Scientist: A histidine juts from one of the target's helices, beside an exposed strand. That is our site, on a bacterial N-acetyltransferase domain-containing protein.

The target sequence is: MSPKTREAAEKGLPNALFTVTLYDKDRLIGMGRVIGDGGTVFQIVDIAVLKSYQGQGYGSLIMEHIMQYIKGVAVESTYVSLIADYPADKLYTKFGFIPTEPDSGGMYIKY

The starting nanobody is: EVQLQASGGGFVQPGGSLRLSCAASGASVSTNTMGWFRQAPGKEREFVSAIYSVLGVTHYYADSVKGRFTISRDNSKNTVYLQMNSLRAEDTATYYCAWLVYNPPTGGRLYWGQGTQVTVSS

Predicted complex (target, then binder):
Amino acid sequence: MSPKTREAAEKGLPNALFTVTLYDKDRLIGMGRVIGDGGTVFQIVDIAVLKSYQGQGYGSLIMEHIMQYIKGVAVESTYVSLIADYPADKLYTKFGFIPTEPDSGGMYIKY
Amino acid sequence: EVQLQASGGGFVQPGGSLRLSCAASGASVSTNTMGWFRQAPGKEREFVSAIYSVLGVTHYYADSVKGRFTISRDNSKNTVYLQMNSLRAEDTATYYCAWLVYNPPTGGRLYWGQGTQVTVSS
């Protein structure tokens, strides 16, 4: 997950459709967000688990909550996407995500 | 308020077995992740096992305990168990249970119980 400036976070975070945060006391240990238009396209972003908490199933837990949300709001033709940093692609395949290659690929620009 | 009570620790010889229990009370939560962690003196707390039930029941184990430990849950008693078999000296630690309570606008919070001591020695 790439770091974000405070200005970008202040503009973007209030507009998430769904946010999962996991805390150990006051320490944020995991998160995930769903953005989109609420109907036709959704994107899962910012899936992250603090390094010392990795390997304990929290990534799967975050995805289970996100998929519960999406299943509750998705309709016919709804498209849900994400960008999977390797080796996390195996986590997402478990929830039914399919690579877009070879027919298409991800593209980005960073400011 | 969520409260956790862990019990079942004790002194056992290598190769022996113990069953830990962790009873939870406090909040009415329809979906829970419950788990066990342990901490040996001078070491950081480490993950042992977890049971999730968001979309179905999933069991997770640290590599060091796979095949020897089994996590289970009795929902009617709001209690999680850790059956520990084939215990080794390196399993000696204080064992903590944890309950991840997820409340959608505020997110998930991890609550910790008091530890129970497990000592494996000949």
């Amino acid at each position: 997950m790439s770091p974000k400036t405070r200005e970008a976070a202040e503009k973007g975070l209030p507009n998430a459709l769904f946010t999962v945060t996991l805390y150990d006391k006051d320490r944020l240990i995991g998160m995930g967000r769903v953005i989109g238009d609420g109907g036709t396209v959704f994107q899962i972003v910012d899936i992250a688990v603090l390094k010392s908490y990795q390997g304990q199933g929290y990534g799967s837990l975050i995805m289970e909550h996100i998929m519960q949300y999406i299943k509750g709001v998705a309709v016919e033709s709804t498209y849900v996407s994400l960008i999977a940093d390797y080796p996390a692609d195996k986590l997402y395949t478990k929830f039914g995500f399919i690579p877009t290659e070879p027919d298409s690929g991800g593209m980005y620009i960073k400011y | 308020e969520v409260q956790l009570q862990a019990s079942g620790g004790g002194f056992v010889q290598p190769g022996g077995s113990l069953r830990l229990s962790c009873a939870a009370s406090g909040a009415s939560v329809s979906t829970n992740t419950m788990g066990w962690f342990r901490q040996a003196p001078g070491k950081e707390r480490e993950f042992v096992s977890a049971i999730y039930s968001v979309l179905g029941v999933t069991h997770y184990y640290a590599d060091s305990v796979k095949g020897r430990f089994t996590i289970s849950r009795d929902n009617s008693k709001n209690t999680v168990y850790l059956q520990m078999n084939s215990l080794r000296a390196e399993d000696t630690a204080t064992y903590y249970c944890a309950w991840l309570v997820y409340n959608p606008p505020t997110g998930g919070r991890l609550y910790w119980g008091q530890g129970t001591q497990v000592t494996v020695s000949s």

Colleague: All structures and binding effects here come from prediction, with no laboratory measurement. Numbering runs sequentially along each chain, not by an antibody scheme. The histidine is the target's H65. The nanobody's CDR2 meets that helix, while CDR3 pairs with the strand at T21 and Y23. Each round mutates the template, our best binder so far.

Scientist: Up, down or flat: how does Y102N in CDR3 affect binding?

Colleague: Sharply down, the prediction says. Y102 rests against the target's V20 and H65, and with asparagine no reliable pose emerges. A small amide probably cannot cover that patch as the ring does.

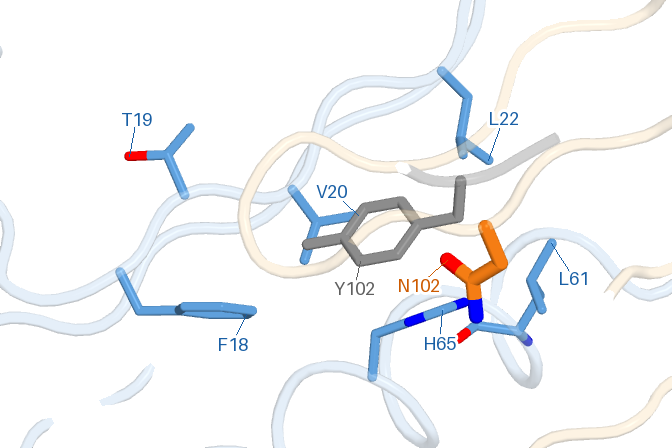
Y102N overlaid on the template's pose near V20 and H65, with the old side chain gray, the new orange and target residues blue. Each close-up shows one of several predicted models, with close polar atoms joined by dashes; the description keeps to bonds found in a majority of the models.

Scientist: Does binding get worse or better with T33Y, L55R and R109L?

Colleague: Better, most likely, and this becomes the template. In CDR1, T33 only grazes the target's L61, whereas tyrosine lies against L61 and Y58 and hydrogen-bonds to Q56's backbone. In CDR2, R55 turns leucine's simple contact with the target's E64 into a salt bridge. In CDR3, L109 keeps touching Y23 but drops a hydrogen bond to K25's backbone. No single mutation can claim the gain.

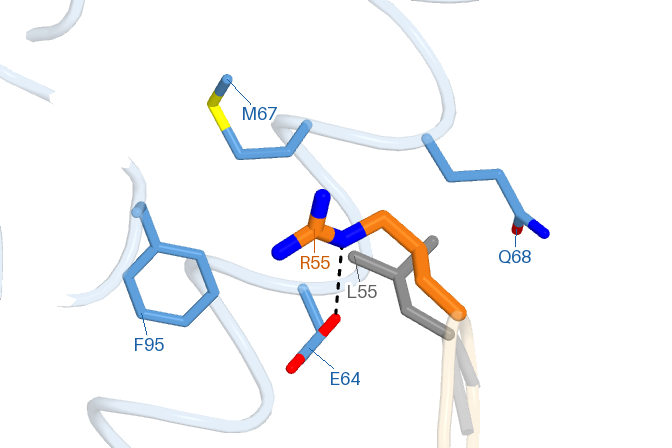
L55R with the target's E64, M67, Q68 and F95.

Scientist: Is Y52I with G107E worth synthesizing for tighter binding?

Colleague: Yes, it is predicted to bind better, and both carry forward. In CDR2, I52 gives up tyrosine's hydrogen bond to the target's S60 but fits against G57, S60 and L61, while the binder's framework Y60 takes over that bond. In CDR3, E107 reaches the target's Y23. Either mutation could be responsible.

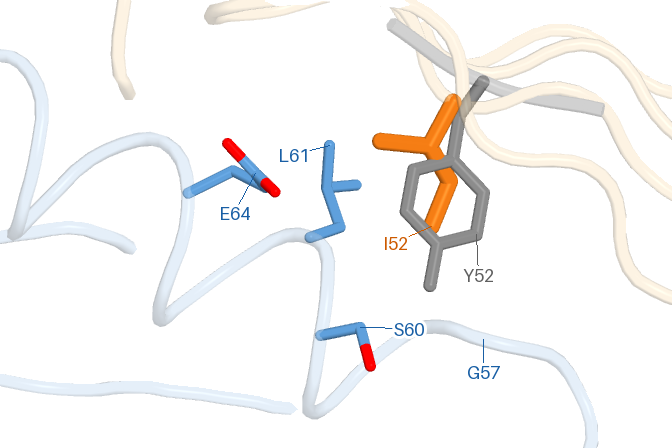
Y52I with the target's G57, S60 and L61.

Scientist: Does G108Y in CDR3 improve affinity?

Colleague: No, predicted affinity is steady, so the template stays. The backbone bonds to the target's T21 and Y23 survive, and the ring adds contact with V20, L22 and H65. But the binder's Y102 loses H65, so the rings may simply trade places.

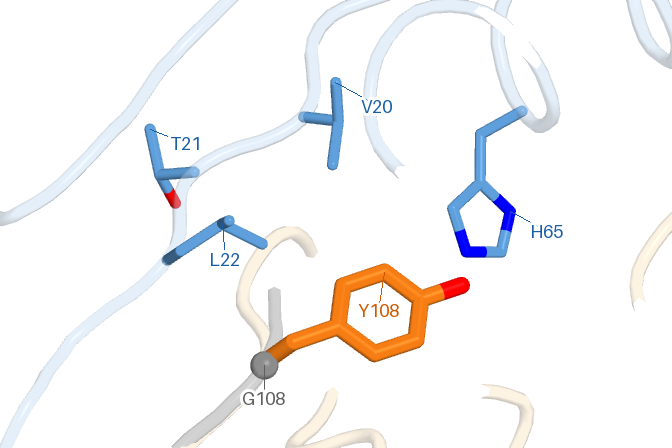
G108Y with the target's V20, T21, L22 and H65.

Scientist: How does V54L in CDR2 stack up against the template?

Colleague: Roughly level in predicted binding, so it isn't kept. Valine touches the target's E64, H65 and Q68, and leucine retains the first two. Gains and losses elsewhere seem to cancel.

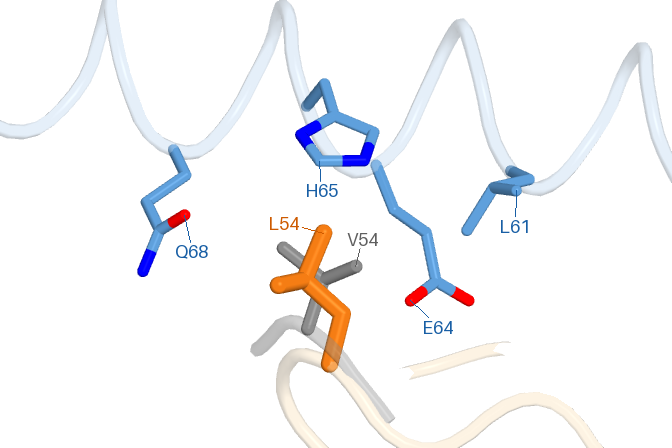
V54L with the target's E64, H65 and Q68.

Scientist: Do Y33F, V54I and P105F improve or worsen binding?

Colleague: They worsen it greatly in the prediction, leaving no dependable pose. F33 lacks the hydroxyl that presumably bonds to the target's Q56, I54 adds bulk against the helix, and F105 puts a ring where CDR3's proline only brushes H65. The culprit can't be singled out.

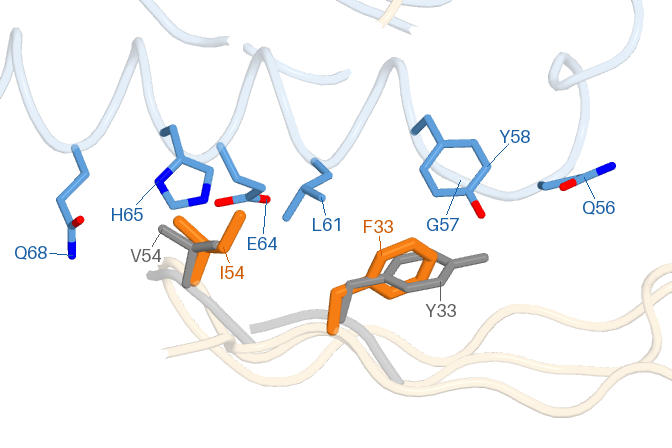
V54I and Y33F overlaid on the template's pose near Q56, Y58, L61 and H65.

Scientist: Up, down or flat for A50G, Y102W and G108N?

Colleague: Far down, as modelled. G50 loses alanine's faint contact with the target's Q56. W102 still touches H65 but loses tyrosine's hydrogen bond to it and the contact with L22. N108 preserves the strand pairing, yet the binder's nearby T106 lets go of F18 and T19. Together they may unsettle CDR3.

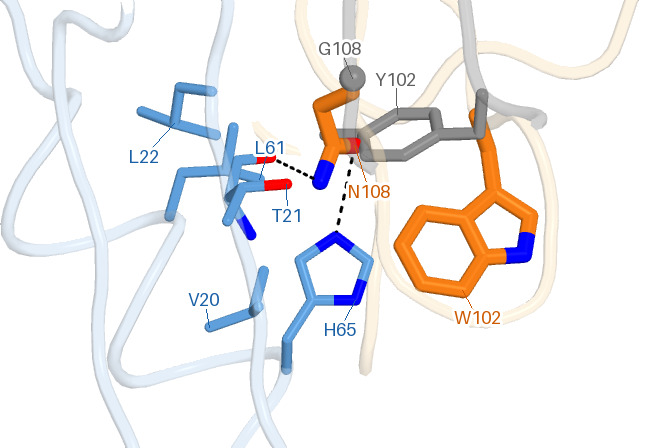
G108N and Y102W with the target's T21, L22 and H65.

Scientist: Is binding worse or better with T58I in CDR2?

Colleague: Most likely neither, so threonine stays. Isoleucine makes fuller contact with the target's E64, but hydrocarbon probably gains little against a charged side chain.

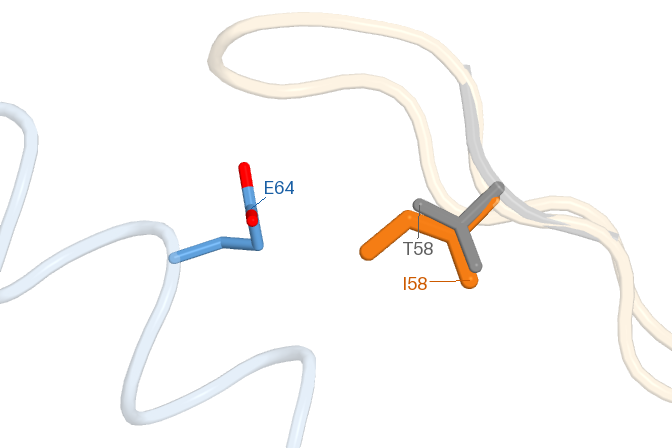
T58I with the target's E64.

Scientist: Is L100S with G108D worth making?

Colleague: No, it probably binds far worse, with no convincing pose. In CDR3, L100 sits against the target's L22 and Y58, and G108 pairs with the strand. Serine removes hydrophobic bulk and aspartate brings charge near a greasy patch; either could be costly.

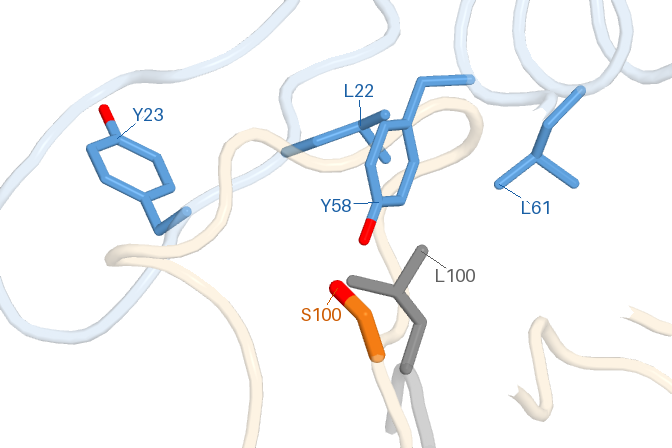
L100S overlaid on the template's pose near L22, Y58 and L61.

Scientist: Do I52H and Y102V improve affinity?

Colleague: No, computed affinity drops steeply. H52 keeps the target's S60 and L61 but loses G57. V102 touches H65 without the hydrogen bond and no longer reaches L22. Both loops lose contacts, so the blame can't be divided.

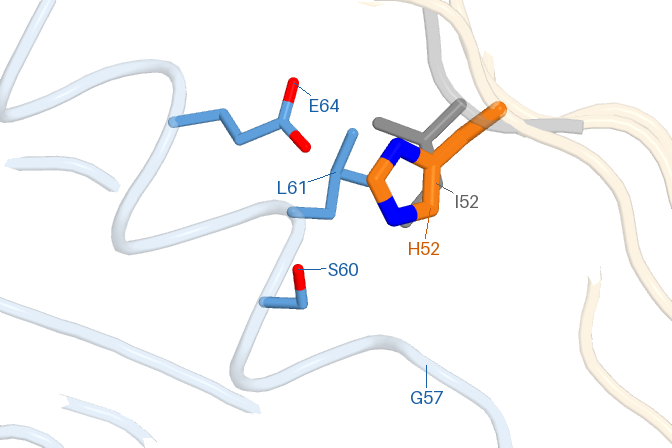
I52H with the target's G57, S60 and L61.

Scientist: How does R55Y compare with the template?

Colleague: Behind it in predicted binding. Tyrosine keeps the target's M67 and Q68 and adds K71, but forfeits the salt bridge with E64. That suggests charge matters more here than extra surface.

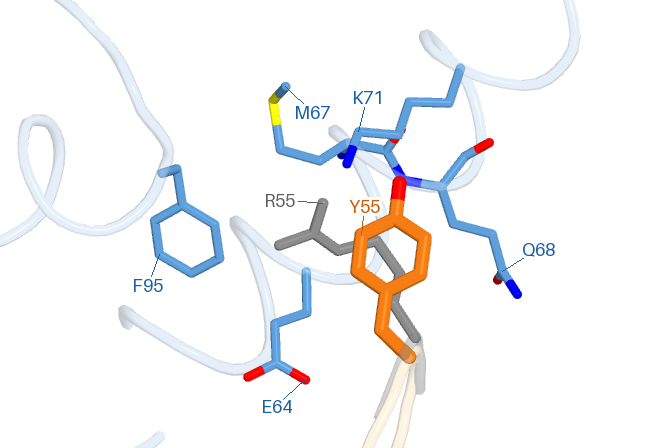
R55Y with the target's E64, M67, Q68 and K71.

Scientist: Does L100V improve or worsen binding?

Colleague: It improves predicted binding and becomes the template. Valine keeps the target's L22 and exchanges Y58 for L61. The binder's Y102 gives up its hydrogen bond to H65, but gains V20, L61 and a bond to T21's backbone. The shorter hydrophobic side chain may let that ring settle closer.

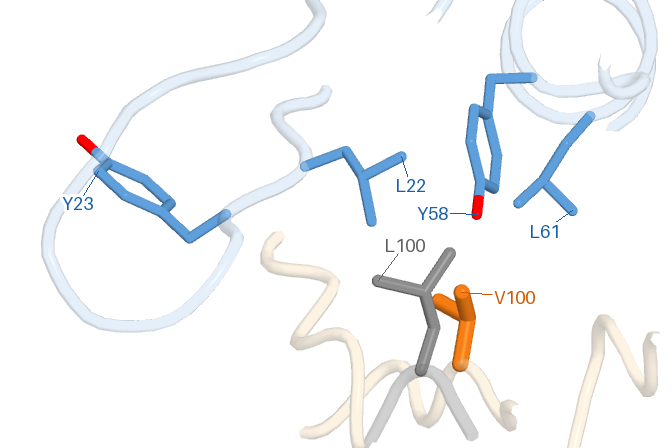
L100V with the target's L22, Y58 and L61.

Scientist: Up, down or flat for V54L with T58I?

Colleague: Steeply down in the model. The pose shifts, neither new residue holds a steady contact, and the binder's V100 and Y102 lose their hold on the target's strand. Each mutation was neutral on the previous template; together they may crowd the area around the target's E64, though the contacts don't establish that.

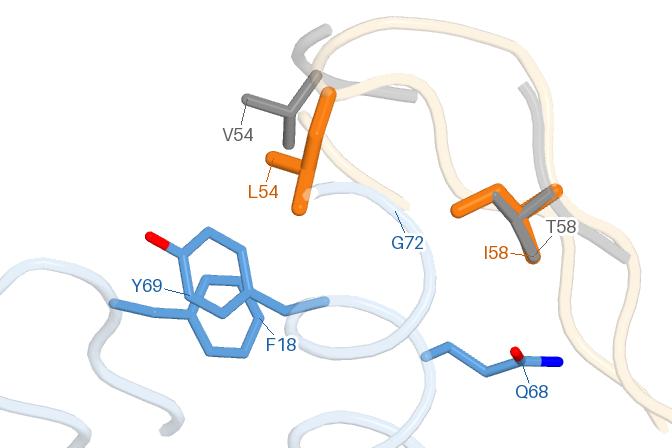
V54L and T58I, with the old binder overlaid on the new pose, near F18, Q68, Y69 and G72.

Scientist: Is binding worse or better with V54L alone on this template?

Colleague: Most likely neither, so valine stays. Leucine touches the same target residues, E64, H65 and Q68. The previous drop therefore seems to require T58I, alone or in combination.

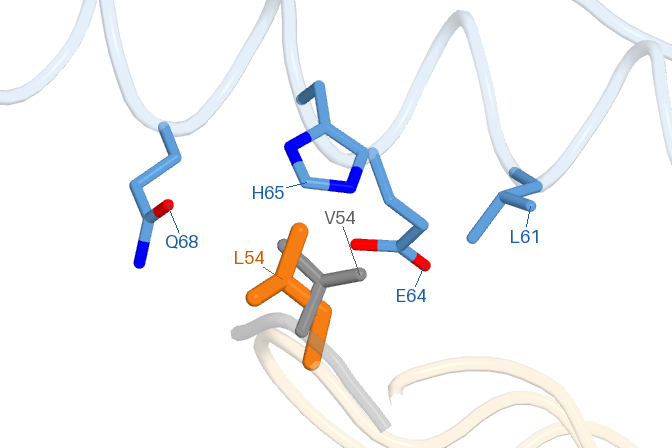
V54L with the target's L61, E64, H65 and Q68.

Scientist: Are V54L, Y102Q and G108Y worth synthesizing together?

Colleague: Probably not; predicted binding looks unchanged. L54 keeps valine's partners. Q102 makes no lasting contact, but Y108 covers the target's V20, L22 and H65 and hydrogen-bonds to the histidine. It plausibly stands in for Y102, so this patch may accept a tyrosine from either position.

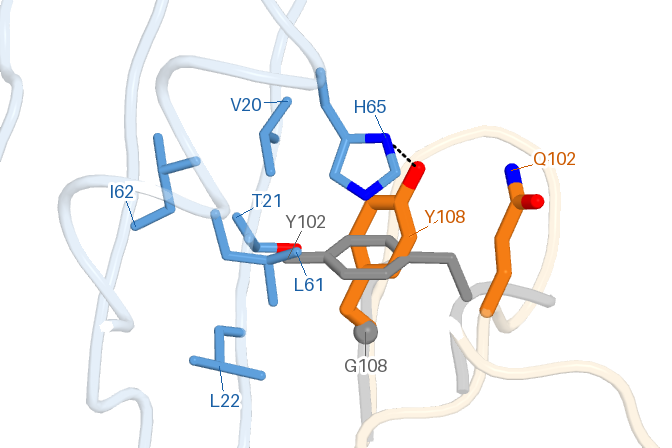
G108Y and Y102Q with the target's V20, L22 and H65.

Scientist: Do Y33T, V54Y and E107G improve affinity?

Colleague: No, expected affinity falls a long way, and no trustworthy pose remains. T33 removes the ring lying against the target's G57, Y58 and L61. Y54 may be too large beside H65, while G107 removes a side chain that now only skims T21. Their separate effects are unknown.

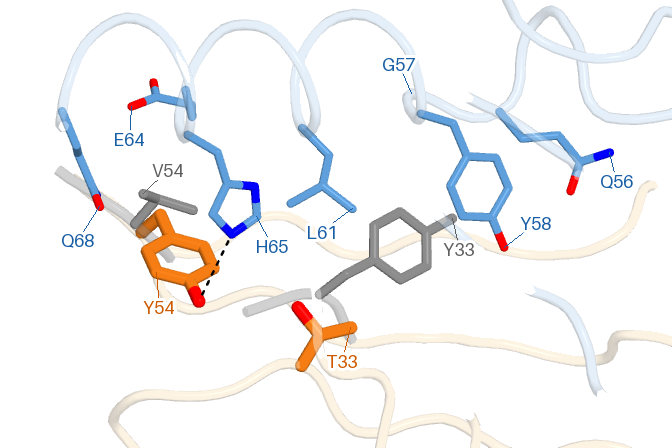
V54Y and Y33T with the target's Q56, Y58, L61 and H65.

Scientist: How does L110D in CDR3 measure up?

Colleague: Far behind in the prediction, without a credible pose. L110 pairs its backbone with the target's Y23 and leans on D24 and Y58. Aspartate would remove that hydrophobic contact and probably repel D24.

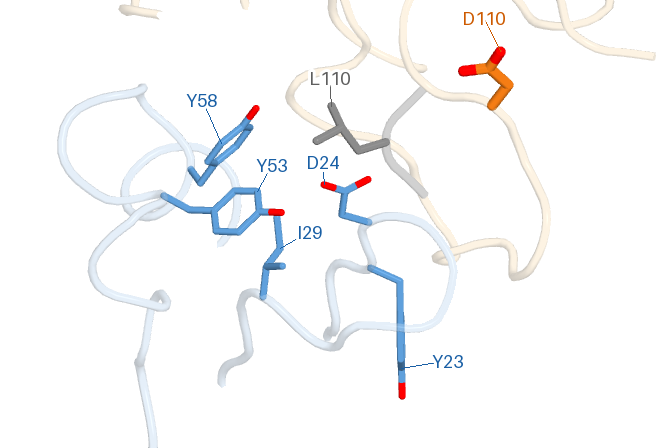
L110D overlaid on the template's pose near Y23, D24 and Y58.

Scientist: Does N32H in CDR1 improve or worsen binding?

Colleague: Neither; it is computed as neutral and isn't kept. Histidine adds a hydrogen bond to the target's H65, which asparagine already touches. The binder's L110 loses contact with Y58, perhaps offsetting it.

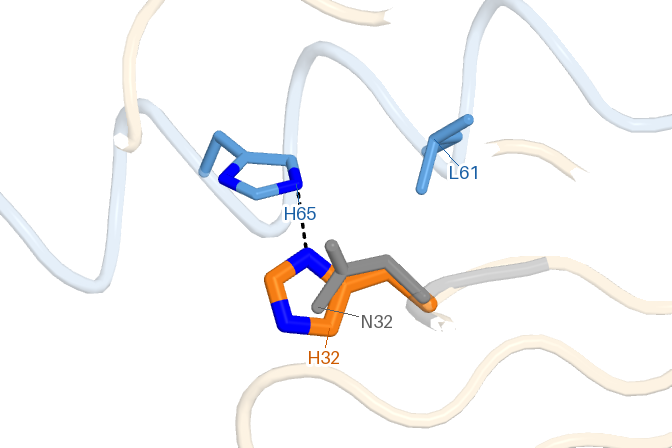
N32H with the target's L61 and H65.

Scientist: Up, down or flat for I52L, R55K and V100M?

Colleague: Down, by prediction. L52 loses the target's G57. K55 loses the E64 salt bridge and the contacts with M67 and Q68, yet stays near the like-charged K71. M100 adds Y58 to valine's partners. The lost bridge fits the R55Y result, but it isn't isolated here.

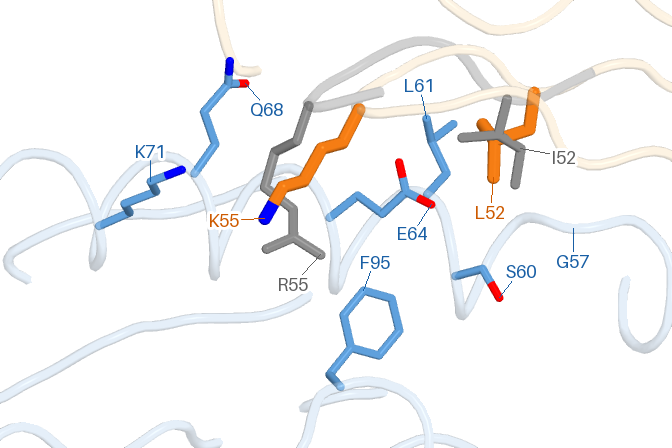
I52L and R55K with the target's G57, L61, E64 and K71.

Scientist: Which design comes out best?

Colleague: The template carrying T33Y, Y52I, L55R, L100V, G107E and R109L. It is predicted to bind far better than the start, with moderate confidence in the interface.

Its sequence is: EVQLQASGGGFVQPGGSLRLSCAASGASVSTNYMGWFRQAPGKEREFVSAIISVRGVTHYYADSVKGRFTISRDNSKNTVYLQMNSLRAEDTATYYCAWVVYNPPTEGLLYWGQGTQVTVSS

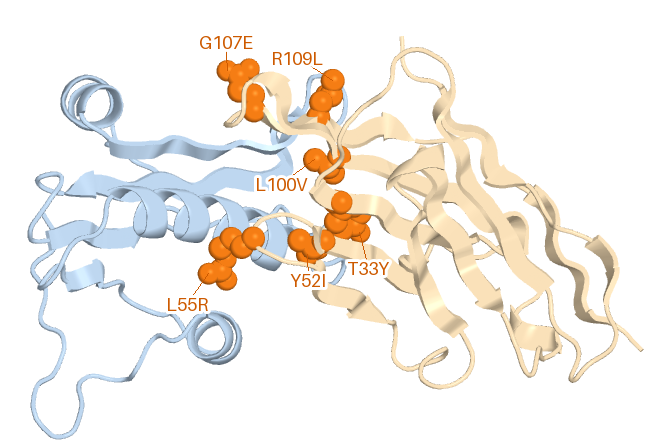
The final complex, with the target pale blue, the binder pale orange and side chains that differ from the start as orange spheres.

Scientist: What does this target want from a binder?

Colleague: The predictions favor a CDR3 that pairs its backbone with the target's T21 and Y23, with valine at binder position 100 against L22 and L61, and leucine at 110 against D24 and Y58. They favor a tyrosine over the target's V20 and H65, supplied from 102 or possibly 108. Along the helix and the loop before it, they favor the binder's Y33 and I52 around G57 and L61, valine or leucine at 54, and arginine at 55 to pair with E64, although Y33 and I52 only ever arrived alongside other mutations.

They argue against an acid at 110, removing the tyrosine at 102 without a stand-in, giving up the salt bridge, and enlarging 54 and 58 together. Extra contacts alone often bring no predicted gain.